Engineer: The target is a bacterial Cupin 2 conserved barrel domain-containing protein: MKTATLNDMVKGWFVGNFTPTLLATNDVEVAVKEYLKGDSEGRHYHKIATEITVVVSGRVKMNGLEYSKGDIIVIEPGESTDFEALENTVCTVVKFPGANNDKYLGELNK
The starting design is a 75-residue minibinder: QQQQQIQQIQQLLEELEREIQYLEQHPEKKNKFYKRMEKLAEMINELEENSEEMKDLRERKDQVQVRFNQIFQDR

Backbone model:
Amino acid sequence: MKTATLNDMVKGWFVGNFTPTLLATNDVEVAVKEYLKGDSEGRHYHKIATEITVVVSGRVKMNGLEYSKGDIIVIEPGESTDFEALENTVCTVVKFPGANNDKYLGELNK
Amino acid sequence: QQQQQIQQIQQLLEELEREIQYLEQHPEKKNKFYKRMEKLAEMINELEENSEEMKDLRERKDQVQVRFNQIFQDR
């Protein structure tokens, strides 16, 4: 049995090909992220990974729409999103597949 | 008008390319650097031009982002 605490992880990431991790793998990346009201992230996208966000508690704004506890948001590769915590918020984030250096700011140019 | 915007993009990009070389040694500058990268991406996004110059600028911006992600494990 192996244990850790979320506070020991970098930005809540606890499964994936990085250090520290509880399970080193390229198959998936998993995090639990905690946000304070007002925390935000500007437009960004991933080229490889599908990103799934579950709002565990709180309220967020993503791509102009509000989401709260129990909502699940799927962002496809190449699709840009932004993020704002409208309350103190906890999310689970899953990225499939795992990919290092896959986060890009702005919009994918086509 | 767009030529002036391209020159502003080039100037900011060149500043970030120089600063990223030392950012690992100055992690307290992480948040300010990140905000400047966000501004750069916004400026590029406002121009919907497919010139070779704009393609080069977008690639160079992505390379700065890759280095930032390597230093700070941003995902």
How does it sit?

Analyst: All structures and binding outcomes here are computed, not measured. Binder helix 2 lies against target L105, and helix 3 follows target K103 to L105. The binder's last residue, R75, rests on target W13 and F18 and forms a salt bridge with E29.

Engineer: What do the binder substitutions E38I and F68L do? E38 hydrogen-bonds to target G42's backbone, while F68 has no lasting contact.

Analyst: Predicted affinity is far higher, making this the parent sequence for subsequent edits. I38 packs against target L105, which L68 only grazes. Covering that leucine with nonpolar surface probably helps, though neither substitution is isolated.

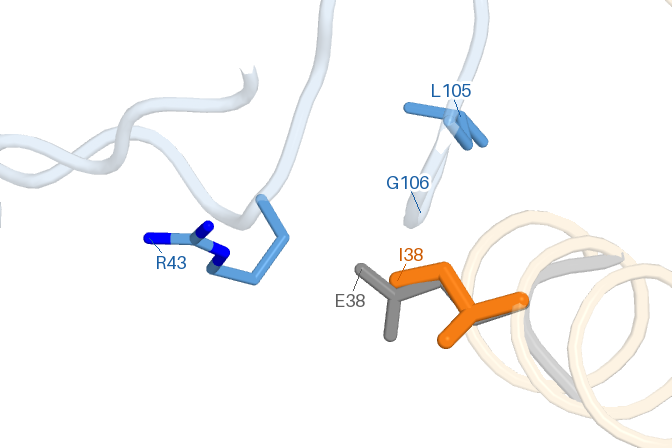
E38I, old side chain gray and new orange, with target R43, L105 and G106 in blue. Each close-up shows one of several predicted models, with close polar atoms joined by dashes; the text counts only contacts that most of the models share.

Engineer: What about I38E with R75Q? I38 touches target L105, and R75 meets target W13, F18 and E29.

Analyst: This is predicted to bind far worse than the parent sequence. No reliable pose emerges, so lost packing and charge pairing are only possible causes.

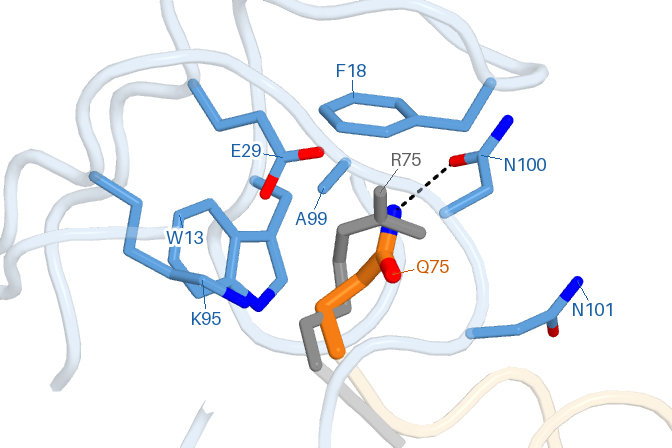
R75Q with target W13, F18 and E29.

Engineer: And I38E, again beside target L105, with Y22F, which lies outside the interface?

Analyst: Predicted affinity is far lower, and the binder's placement is uncertain. I suspect the loss of isoleucine's packing, but Y22F could contribute.

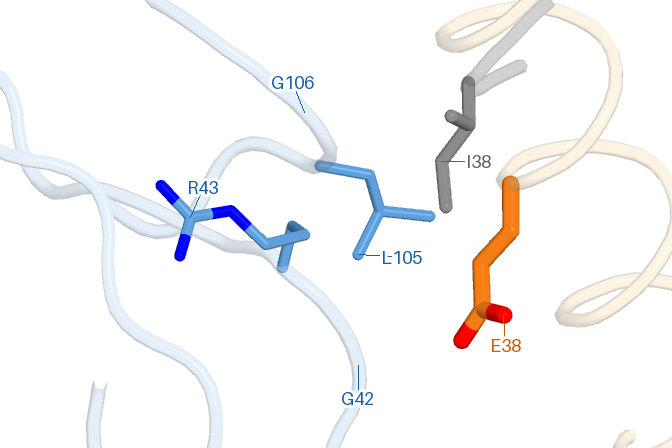
I38E with target G42, R43 and L105.

Engineer: How do I38L and N45D fare? I38 covers target L105, while N45 bonds to target E107's backbone and touches N109.

Analyst: The variant is predicted to bind far worse. L38 still reaches L105, and D45 keeps the backbone bond. An acid beside E107 may be repelled, or leucine's shape may fit less well.

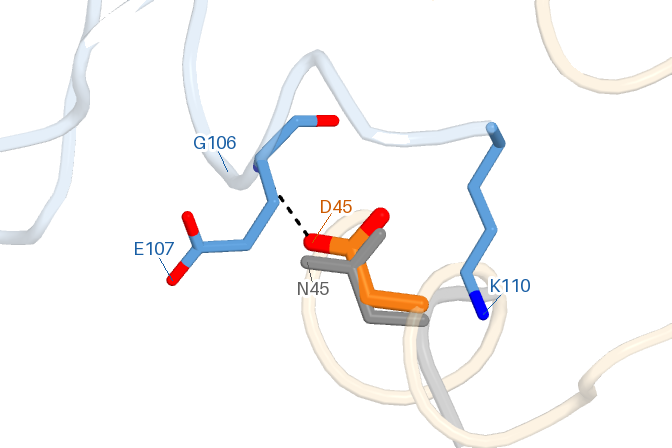
N45D with target G106, E107 and K110.

Engineer: Take D62V, N69Y and Q73D. D62 pairs with target K47, N69 bonds to target K103's backbone, and Q73 touches target V10.

Analyst: Predicted affinity is far lower. Without a dependable pose, I can only suggest that removing a salt bridge or crowding the backbone with tyrosine hurts.

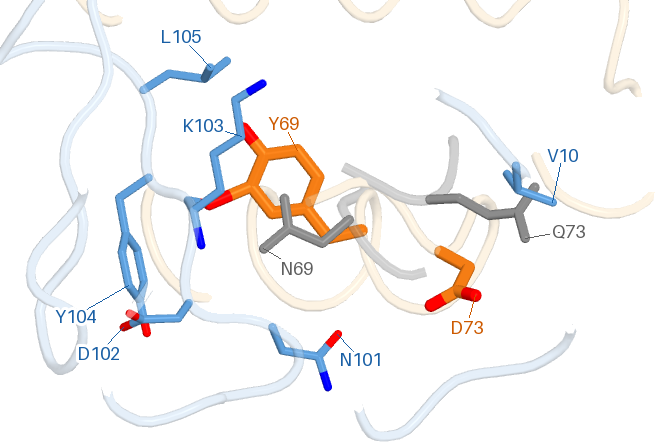
N69Y and Q73D with target V10 and K103.

Engineer: What of Q65N and Q73N? Q65 bonds to the backbone of target K103 and L105, and Q73 rests on target V10.

Analyst: The pair is predicted to bind better and joins the parent sequence. Those contacts persist, and binder N69 gains a bond to target D102's backbone. Shorter amides may let the helix settle more snugly.

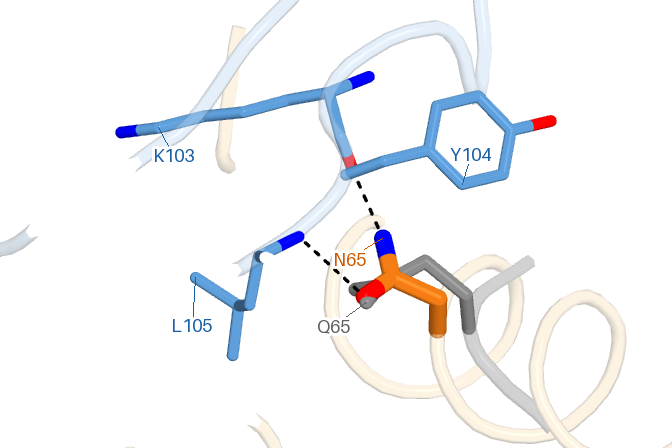
Q65N with target K103, Y104 and L105.

Engineer: Next are Y34E, E42D and D74E. Y34 touches target L105, binder E42 has no stable partner, and D74 pairs with target K11 and touches K103.

Analyst: Predicted affinity is higher, so the parent sequence takes all three. E34 still touches L105, D42 pairs with target R43, and E74 bridges K11 and K103. Acids of suitable length probably meet these basic residues better, though the credit cannot be divided.

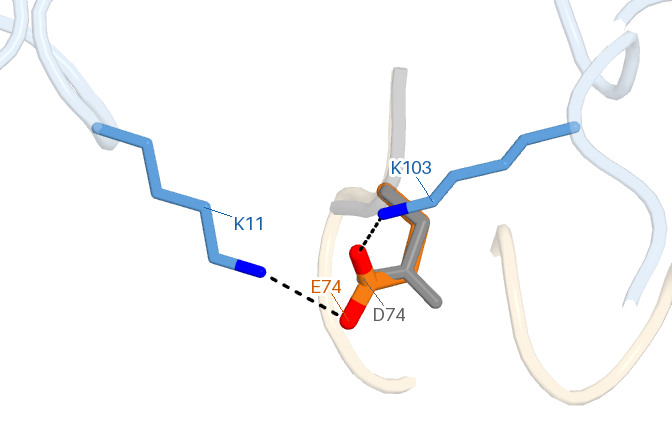
D74E with target K11 and K103.

Engineer: And F72L with R75G? F72's backbone bonds to target K11, while R75 engages target W13, F18 and E29.

Analyst: That design is predicted to bind far worse. L72 keeps the backbone bond, but G75 merely brushes target W13 and K95. Losing arginine's packing and charge is the likely cause.

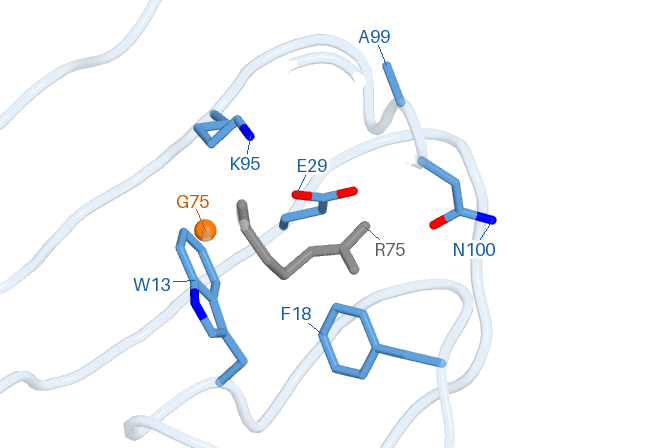
R75G with target W13, F18 and E29.

Engineer: What about E34F, N65L and R75N? E34 touches target L105, N65 bonds to the target backbone there, and R75 lies on target W13 and F18.

Analyst: Predicted affinity is far lower, with no trustworthy pose. Leucine cannot make side-chain hydrogen bonds, and asparagine lacks arginine's reach and charge, so either may matter.

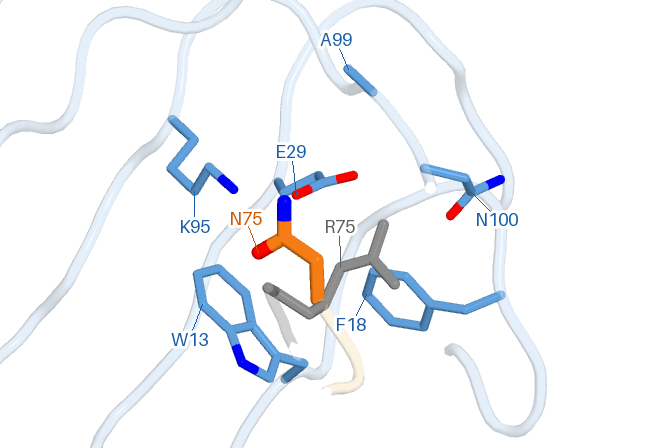
R75N with target W13, F18 and E29.

Engineer: How about R58Q and N69E? R58 touches target N109, and N69 bonds to the backbone of target D102 and K103.

Analyst: Together they are predicted to bind far worse. The contacts are unchanged and don't explain it. A negative charge near D102 might be costly.

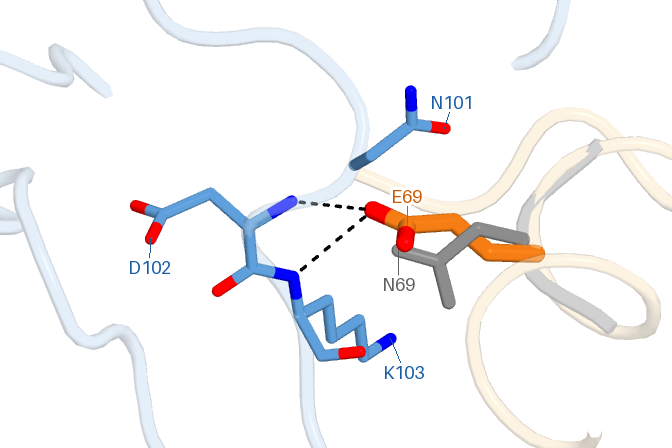
N69E with target N101, D102 and K103.

Engineer: The next trial combines E34Y, I38E and N45E. E34 and I38 touch target L105, and N45 bonds to target E107's backbone.

Analyst: Predicted affinity is far lower. Y34 retains L105 and E45 gains a salt bridge to target R43, but E38 only skims target G42. Lost nonpolar packing and an acid beside E107 plausibly outweigh the gain.

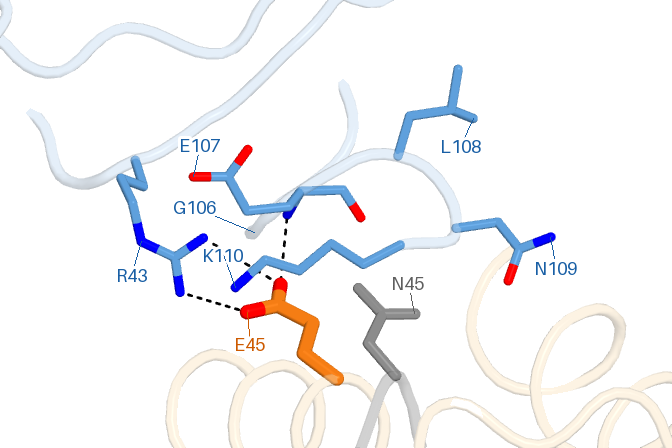
N45E with target R43, E107 and N109.

Engineer: And K30M with E34L? K30 sits near target K11, a like charge, and E34 touches target L105.

Analyst: This is predicted to bind worse. M30 makes no lasting contact, and L34 still meets L105. Removing the repulsion looks helpful, so the contacts leave this unexplained.

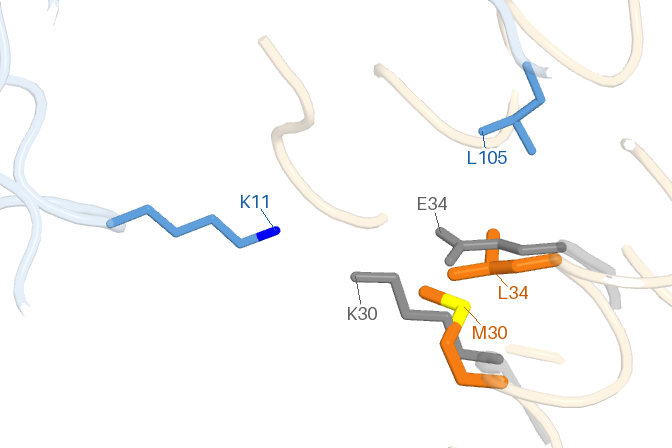
E34L and K30M with target K11 and L105.

Engineer: What follows from N45K and D62E? N45 bonds to target E107's backbone, while D62 pairs with target K47 and touches Y104.

Analyst: Predicted affinity is far lower. K45 pairs with E107 and E62 keeps K47, but binder I38 loses target L105 and binder N65 loses its bond to target K103. The longer side chains may push the helices out of place.

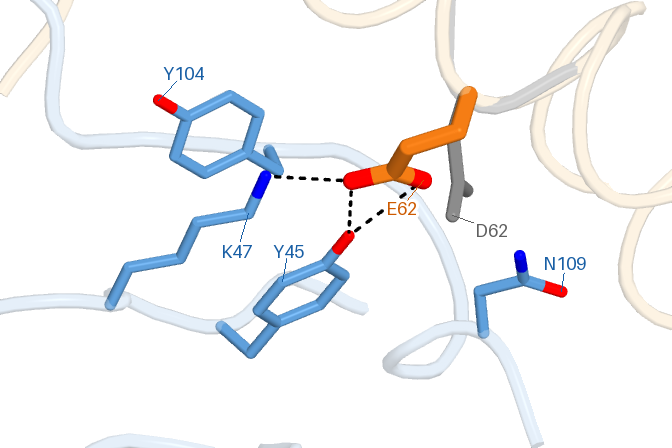
D62E with target Y45, K47 and Y104.

Engineer: Consider D42Q and N69E. D42 pairs with target R43, and N69 bonds to the backbone of target D102 and K103.

Analyst: The combination is predicted to bind far worse. Q42 loses the salt bridge, while E69 adds a backbone bond to target N101. Both N69E variants suffer, suggesting that charge is unwelcome there, though neither isolates it.

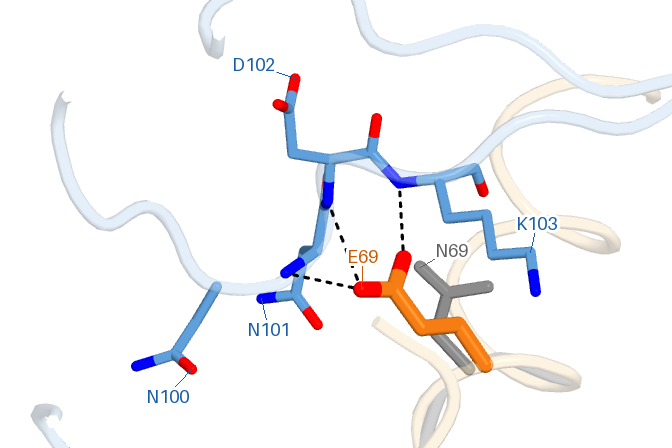
N69E with target N100, N101, D102 and K103.

Engineer: What about I38E, V66A and N73Q? I38 touches target G42, L105 and G106, V66 meets target N101 and Y104, and N73 meets target V10.

Analyst: Predicted affinity is lower. E38 pairs with target R43 but leaves L105, A66 loses Y104, and Q73 keeps V10. The salt bridge apparently cannot replace the nonpolar packing.

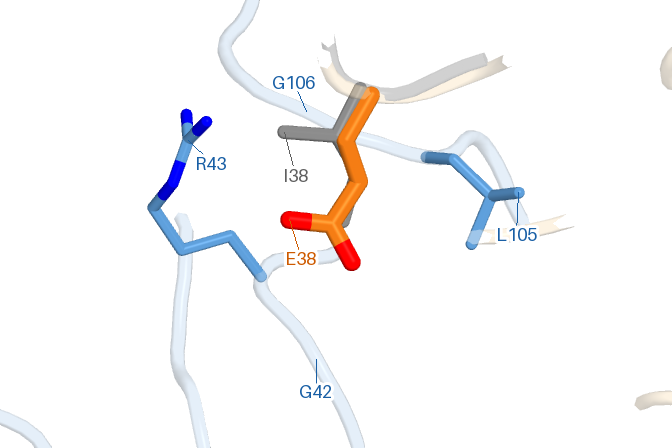
I38E with target G42, R43, L105 and G106.

Engineer: And I38L, D42G and R75P? I38 covers target G42, L105 and G106, D42 pairs with target R43, and R75 pairs with target E29.

Analyst: This is predicted to bind far worse. L38 keeps only L105, and P75 still touches target W13 and F18. The salt bridges vanish, which probably contributes, and glycine may loosen the helix.

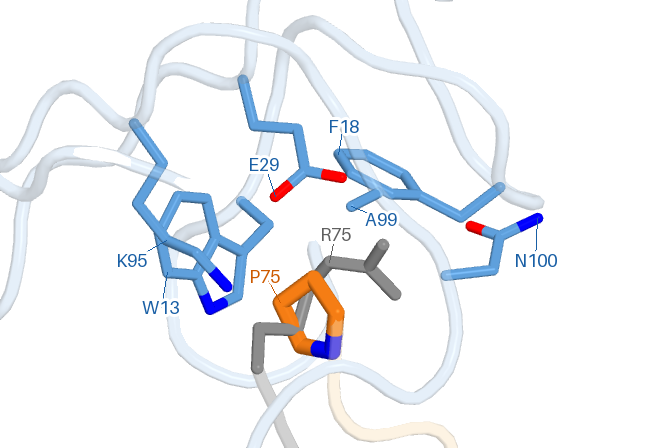
R75P with target W13, F18 and E29.

Engineer: Which design is best overall?

Analyst: The parent sequence carrying Y34E, E38I, E42D, Q65N, F68L, Q73N and D74E. Its modelled interface is confident, and it is predicted to bind far better than the start: QQQQQIQQIQQLLEELEREIQYLEQHPEKKNKFEKRMIKLADMINELEENSEEMKDLRERKDQVNVRLNQIFNER

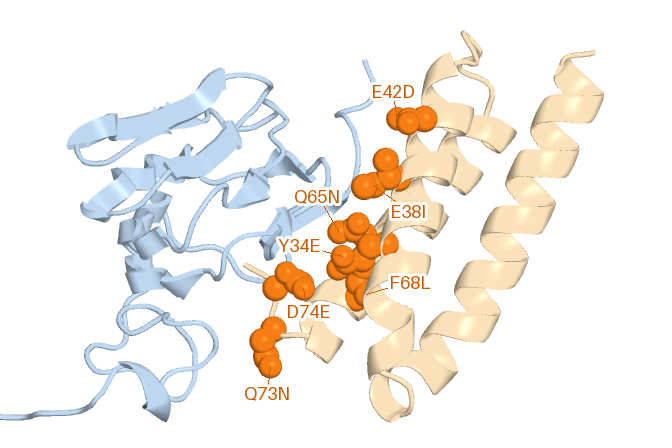
The final complex, target pale blue and binder pale orange, with side chains that differ from the start as orange spheres.

Engineer: What does this target want from a binder?

Analyst: Every trial combines substitutions, so individual preferences are inferences. The predictions favor nonpolar packing around target L105 and Y104, supplied by binder I38 and V66, and short neutral amides at binder positions 45, 65 and 69 to bond with the target backbone. They favor binder D42, D62 and E74 facing target R43, K47 and the K11 and K103 pair, respectively. Binder R75 offers both length for target W13 and F18 and charge for E29. They argue against glutamate or leucine at binder position 38, charge at 45, acid or bulk at 69, and replacing the terminal arginine.